# Minibinder variants against the Vibrio RstC protein

The target is the RstC protein from Vibrio.

Target sequence: MTVKEYTLSDAEAKLDTIASISLFLSTGNCPREIAFNLQDHMQDEIENLQGILGFMRIYPQIKAQELEHASDS

Starting binder sequence: SNENRKLFRDDGITHESLEEKLLEKAKAVKEASKGDPELQENLLKPFGQIYIYIKAVLDESIELYSEEEEREIYREFLREIGL

All structures and binding effects described here, however plausible, are computed predictions and have not been measured.

## Helix 3 beside target Arg57

Trial 1 makes the binder mutation Ala56→Ile, which is predicted to be harmless, scoring level with the starting design. Alanine at this helix 3 position only grazes target Arg57, and the larger isoleucine does no more. Binder Ile50 gains packing on target Ile46, while the binder loses contacts with target Leu8, Ser9 and Arg57. The start remains the best design so far.

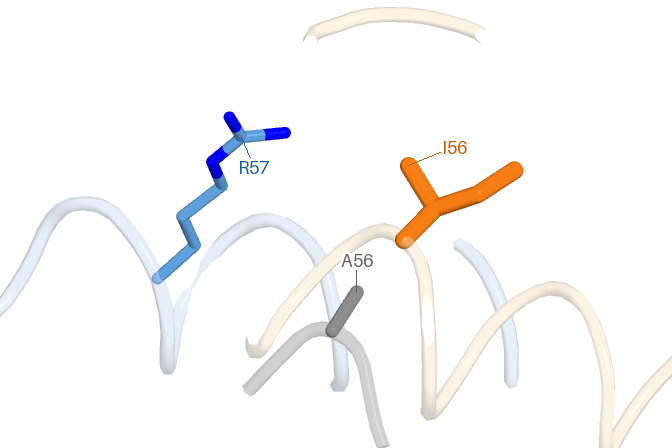
Ala56→Ile beside target Arg57, with the old side chain in gray, the new one in orange and the target in blue. The close-ups each come from a single predicted structure, whose polar contacts are dashed; the description keeps to bonds found in a majority of the models.

Trial 2 pairs Ala56→Glu with Val57→Trp and scores about the same as the start, so neither is kept. Binder Glu56 forms no salt bridge with nearby target Arg57. Trp57 retains valine's contacts with target Leu53 and Arg57 and also reaches Leu8 and Met56. However, binder Tyr53 and Ile54 come off target Leu53, and binder His15 leaves target Leu8, so the large ring may simply replace packing that other residues supplied.

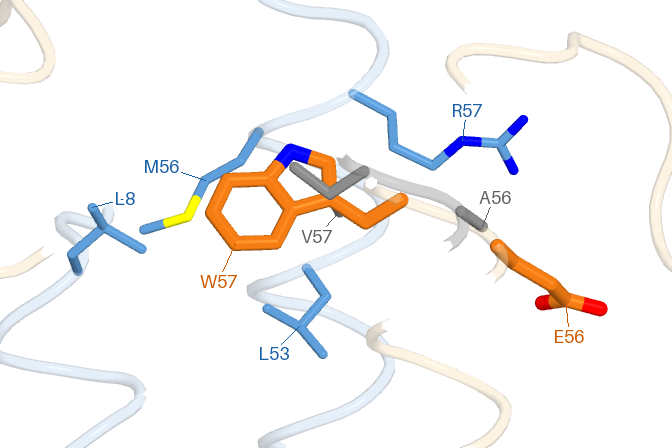
Val57→Trp and Ala56→Glu with target Leu8, Leu53, Met56 and Arg57.

## Helix 2 and the binder's loops

In trial 3, Ala32→Arg is predicted to be harmless but no improvement, and it is set aside. Alanine on helix 2 hardly reaches target Leu23 and Ser26, whereas arginine hydrogen bonds to the Leu23 backbone and rests against Ser26. The cost of ordering a long, flexible side chain may cancel that gain.

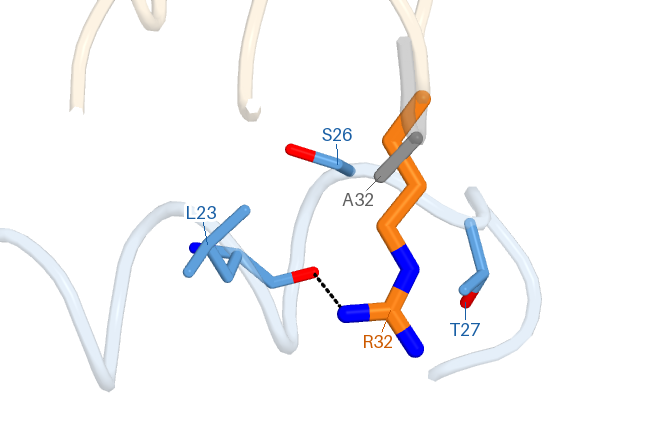
Ala32→Arg near target Leu23, Ser26 and Thr27.

Trial 4, Val29→Glu, scores far below the best design so far. Binder Val29 sits against target Ser22 and Leu23, and the variant cannot be placed reliably on the target. A likely reason is that glutamate brings a charge, costly to strip of water, into a spot suited to a compact nonpolar group.

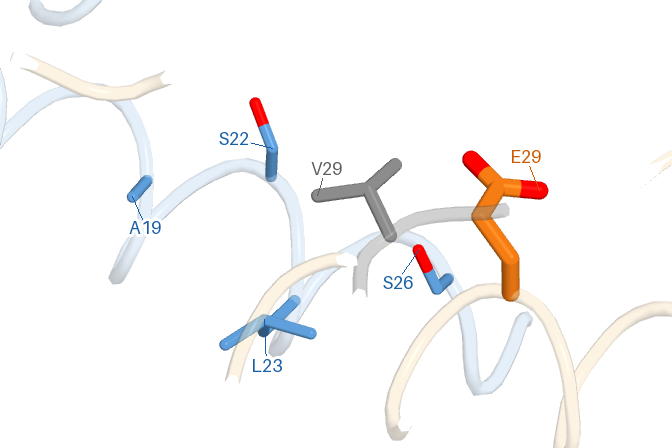
Val29→Glu, with the variant laid onto the earlier design's pose, near target Ala19, Ser22, Leu23 and Ser26.

Trial 5 introduces Leu22→Tyr, which is predicted to be very harmful. Binder Leu22 makes a hydrophobic contact with target Leu15, and with tyrosine no dependable arrangement of the complex emerges. The longer, rigid ring and its hydroxyl may not fit the space that leucine fills.

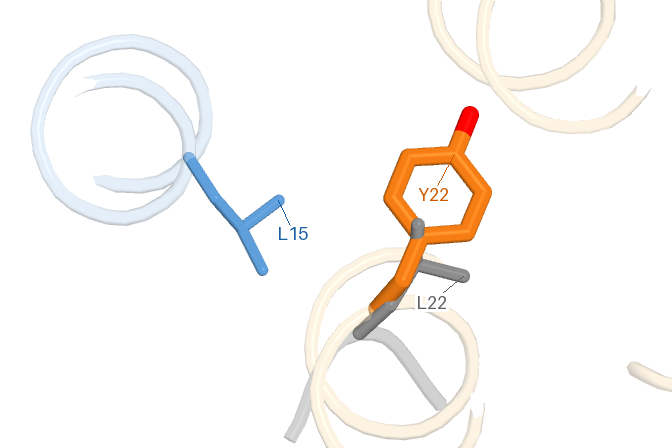
Leu22→Tyr beside target Leu15.

Trial 6 combines Lys21→Asn and Glu63→Arg, and the pair scores on a par with the start. Binder Lys21 forms salt bridges with target Glu12 and Asp16; asparagine trades these for a hydrogen bond to Glu12, while binder Lys25 takes up a salt bridge with Asp16. In the loop after helix 3, Arg63 adds a backbone hydrogen bond to target Arg57. The gains may balance the losses, and neither mutation is carried forward.

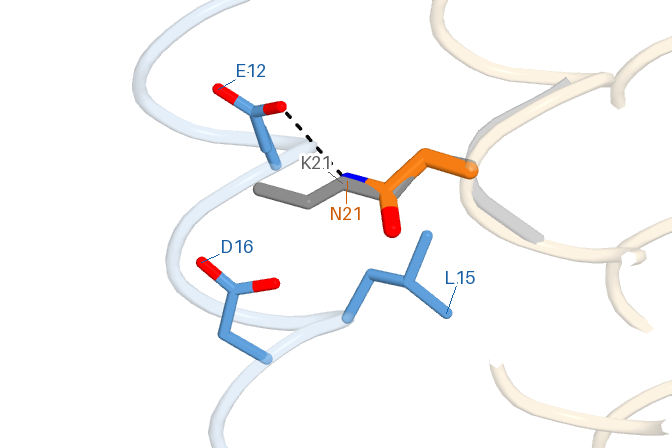
Lys21→Asn with target Glu12, Leu15 and Asp16.

In trial 7, Ser33→Leu scores below the best design so far. Either side chain touches target Ser26, but with leucine, binder Leu39 loses that same partner and binder Val29 loses target Ser22. The extra bulk seems to disturb this end of helix 2, and new helix 1 contacts with target Pro60 do not make up for it.

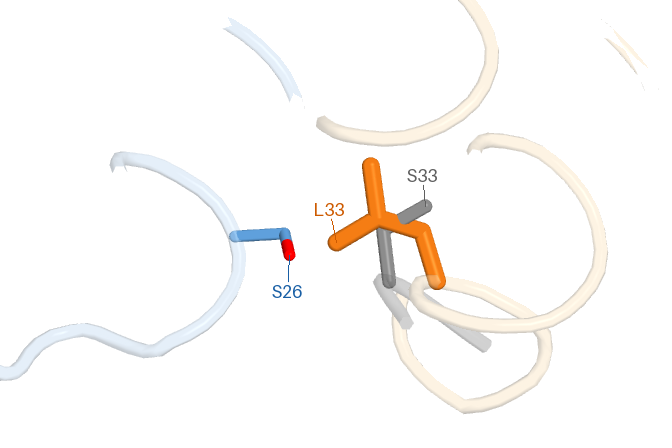
Ser33→Leu beside target Ser26.

Trial 8 makes Leu18→Met and Ala32→Met, together predicted to be harmful. Binder Leu18 lies against target Ala11 and Glu12, and methionine keeps only Ala11. Farther along helix 2, Met32 gains packing on target Ser26 and Thr27. Since position 32 tolerates arginine, the loss at position 18 is the likelier cause, though the pair does not separate them.

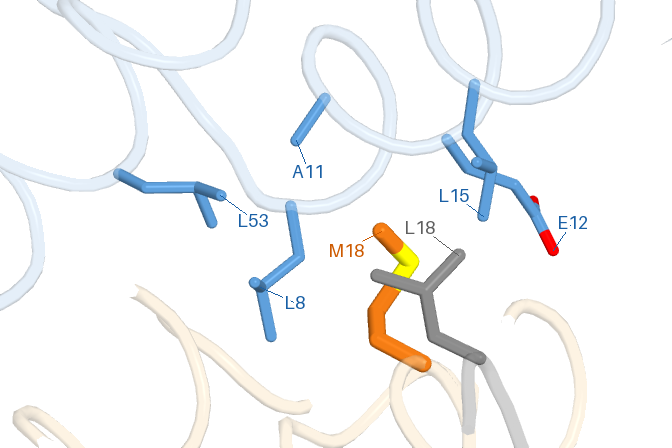
Leu18→Met among target Leu8, Ala11, Glu12, Leu15 and Leu53.

Trial 9, Ile13→Met, is predicted to be harmless, and the starting design stays in place. From the loop before helix 2, binder Ile13 touches target Leu8, Ser9 and Glu12. Methionine gives up only Ser9, which suggests that this contact is dispensable.

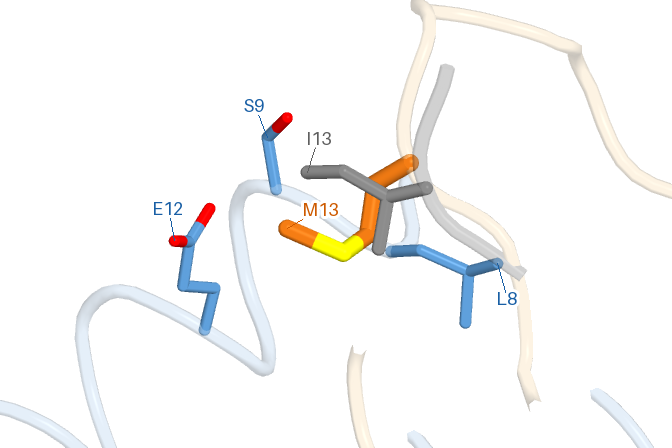
Ile13→Met with target Leu8, Ser9 and Glu12.

Trial 10 tests Lys21→Glu, which scores above the start and becomes the best design so far. The salt bridges to target Glu12 and Asp16 disappear, leaving binder Glu21 close to both negative charges and still packed against Glu12. Elsewhere, binder Lys25 settles against target Leu15 and Asp16, and binder Asn4 reaches target Pro60. That repacking may help, but like charges should repel, and the contacts do not fully explain the gain.

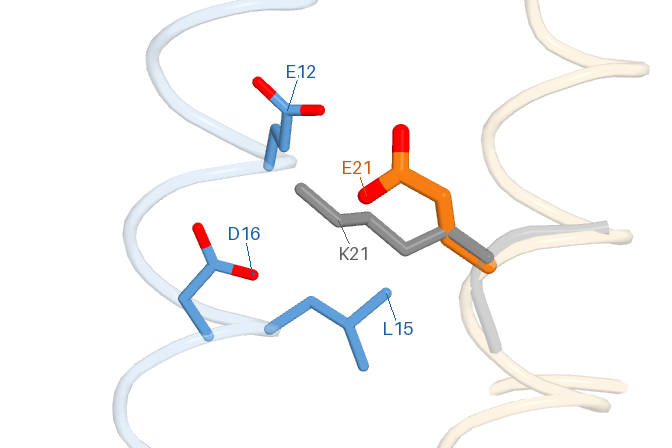
Lys21→Glu with target Glu12, Leu15 and Asp16.

## The aromatic positions of helices 1 and 3

Trial 11 adds Phe47→Val and Ser61→Gln to the Glu21 design and scores far below it. On helix 3, binder Phe47 covers target Ile18, Ala19 and Ser22, whereas the short valine holds no lasting contact. Gln61 preserves the loop's backbone hydrogen bond to target Arg57. The space left by the ring is therefore the more plausible cause, although neither mutation is tested alone.

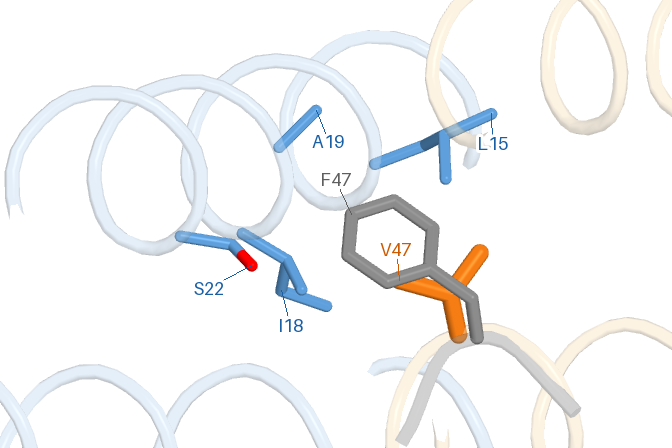
Phe47→Val facing target Leu15, Ile18, Ala19 and Ser22.

In trial 12, Phe8→Trp and Arg9→Glu are together predicted to be helpful, and both are carried forward. In the Glu21 design, Phe8 on helix 1 lies against target Phe55, Met56, Tyr59 and Pro60, with a hydrogen bond between its backbone and that of target Leu8. Tryptophan keeps all of this except Pro60 and adds packing on target Val3 and Leu8. Binder position 9 only brushes target Leu8 before and after, while binder Asp10 gains a hydrogen bond to target Ser9 and binder Val57 loses target Leu53. The broader ring, the charge reversal or both could be responsible.

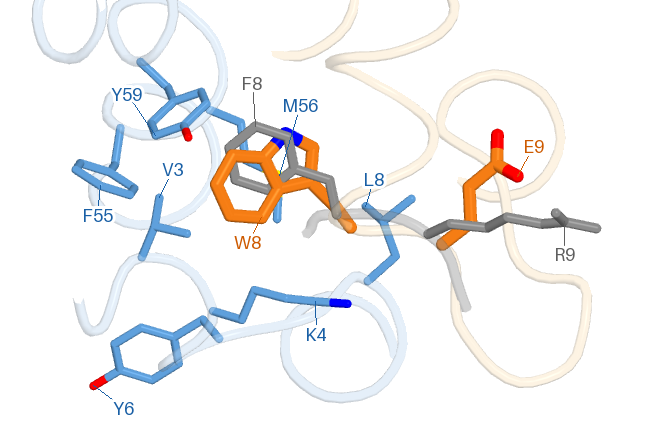
Phe8→Trp and Arg9→Glu with target residues including Val3, Leu8, Phe55, Met56 and Tyr59.

Trial 13, Trp8→Met, scores far below this new best design. Methionine only skims target Thr7, losing both the hydrophobic patch and the backbone hydrogen bond to target Leu8. The bond from binder Asp10 to target Ser9 also goes. A flexible nonpolar chain apparently cannot replace a flat ring, which may hold the neighboring backbone in position.

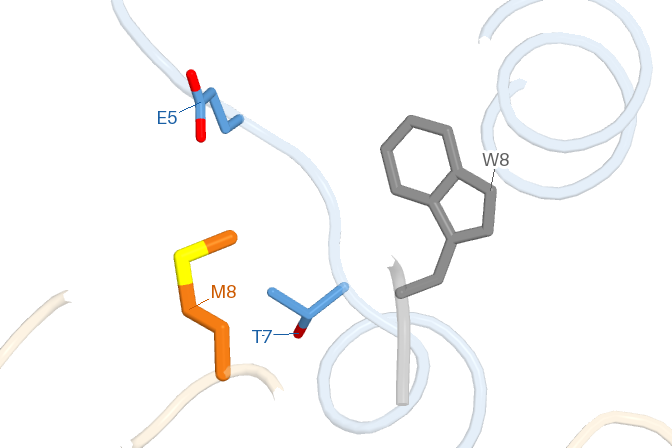
Trp8→Met, with the old binder laid onto the new pose, near target Glu5 and Thr7.

Trial 14 pairs Trp8→Phe with Tyr53→Leu and is predicted to be harmless, leaving the best design so far unchanged. Binder Phe8 gives up packing on target Val3 and Leu8 but retains the backbone hydrogen bond and target Phe55, Met56 and Tyr59. On helix 3, the new leucine touches target Gln50 and Leu53 as tyrosine does. Either ring seems adequate at binder position 8, which cautions against crediting tryptophan alone for trial 12.

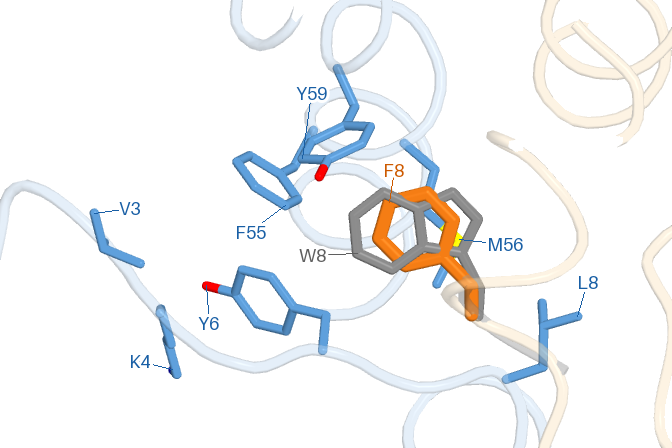
Trp8→Phe with target residues including Val3, Leu8, Phe55, Met56 and Tyr59.

## The surfaces around target Leu23, Leu8 and Arg57

Trial 15 combines Val29→Tyr and Ile54→Phe, a pair predicted to be strongly harmful. Binder Val29 touches target Ser22 and Leu23, and binder Ile54 touches target Leu53. With both enlarged, the binder has no trustworthy modelled position. Crowding at either site could be the cause, and a need for a compact nonpolar residue at position 29 would also fit trial 4.

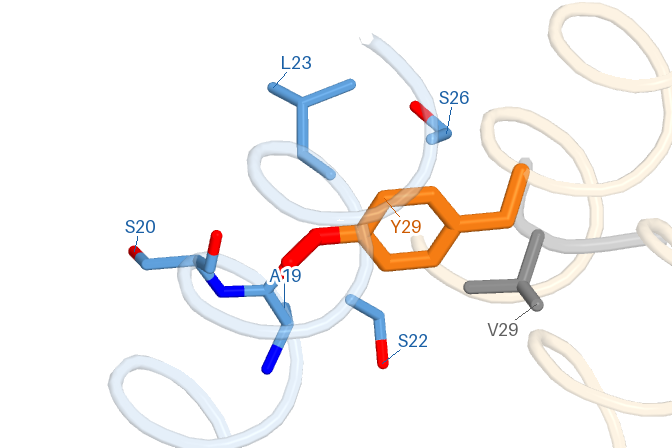
Val29→Tyr near target Ala19, Ser20, Ser22, Leu23 and Ser26.

In trial 16, His15→Leu with Ser61→Arg scores above the best design so far, and both mutations are kept. On helix 2, binder His15 touches target Leu8 and Met56; leucine keeps only Leu8 but offers it a fully nonpolar partner. Binder Arg61 retains the backbone hydrogen bond to target Arg57 and also packs against it. Binder Val57 gains target Leu53 and Met56, and binder Asn4 gains target Tyr59, while contacts with target Phe55 and Ser9 are lost. Better hydrophobic packing may explain the gain, but neither mutation is isolated.

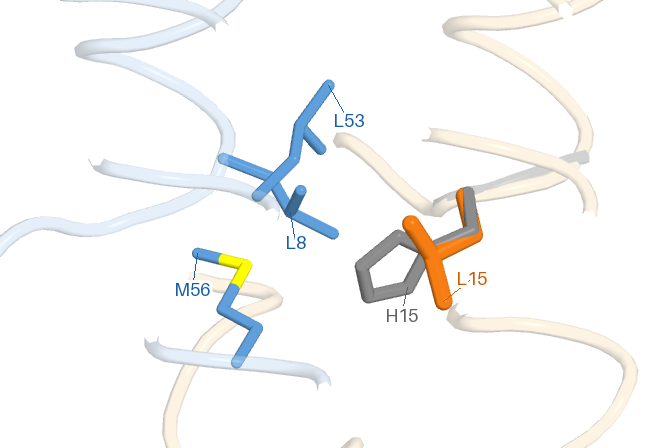
His15→Leu with target Leu8, Leu53 and Met56.

Trial 17, Arg61→Lys, scores level with that design, so arginine stays. Lysine preserves the backbone hydrogen bond to target Arg57 without the additional packing. That packing thus appears to contribute little, while the hydrogen bond persists with serine, glutamine, arginine and lysine alike.

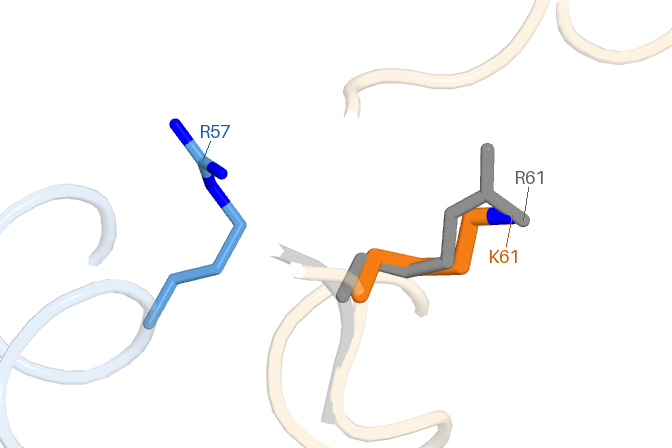
Arg61→Lys beside target Arg57.

Trial 18 makes Ala32→Leu and Leu39→Thr, which are predicted to be harmless together and are not kept. Binder Leu32 rests on target Leu23 and Ser26, which alanine scarcely reaches. On helix 3, the smaller, polar Thr39 loses leucine's contact with target Ser26, and binder Phe47 comes off target Ile18. Packing gained on one helix may offset packing lost on the other.

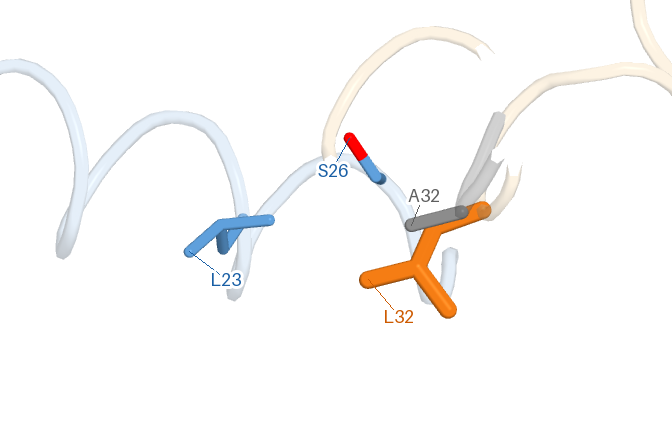
Ala32→Leu with target Leu23 and Ser26.

In trial 19, Trp8→Val scores below the best design so far. Binder Trp8 touches target Leu8, Met56 and Tyr59 and makes its backbone hydrogen bond, whereas valine has no persistent contact. Binder Asn4 and Leu7 also leave target Tyr59. As with methionine, removing the ring seems to loosen helix 1 from the target.

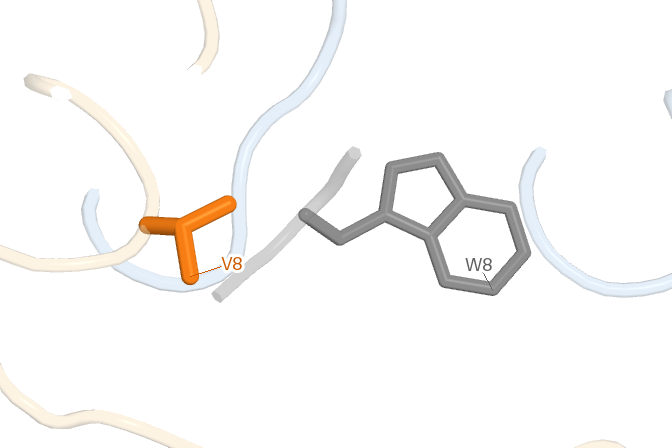
Trp8→Val, with the old binder laid onto the new pose.

## The whole interface

The best design overall comes from trial 16 and scores far above the start, with a confidently predicted interface. It carries Phe8→Trp, Arg9→Glu, His15→Leu, Lys21→Glu and Ser61→Arg.

Final binder sequence: SNENRKLWEDDGITLESLEEELLEKAKAVKEASKGDPELQENLLKPFGQIYIYIKAVLDERIELYSEEEEREIYREFLREIGL

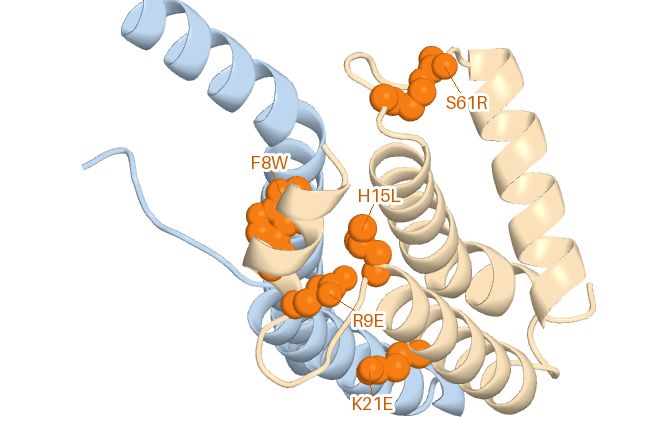
The whole final complex, with the target in pale blue, the binder in pale orange and the side chains that differ from the start as orange spheres.

The predictions favor a binder that lays closely fitted nonpolar side chains along the target's helices. Binder position 8 calls for an aromatic ring, tryptophan or phenylalanine, against target Met56 and Tyr59, along with a backbone hydrogen bond to target Leu8. Binder Leu22 suits target Leu15, and compact Val29 suits target Ser22 and Leu23. Paired mutations also support, less directly, binder Phe47 over target Ile18 and Ala19, binder Leu18 against target Ala11 and Glu12, and binder Leu15 against target Leu8.

Around this core, binder position 61 maintains its backbone hydrogen bond to target Arg57 with various side chains, and positions 13, 32 and 56 accept some substitutions without predicted benefit. Glutamate is favored over lysine at binder position 21 despite the acidic target residues nearby, so charge pairing alone is a poor guide there. The predictions argue against methionine or valine at binder position 8, tyrosine at 22, a negative charge at 29 and added bulk at 33, and probably against shrinking Phe47 or enlarging Val29 and Ile54 together.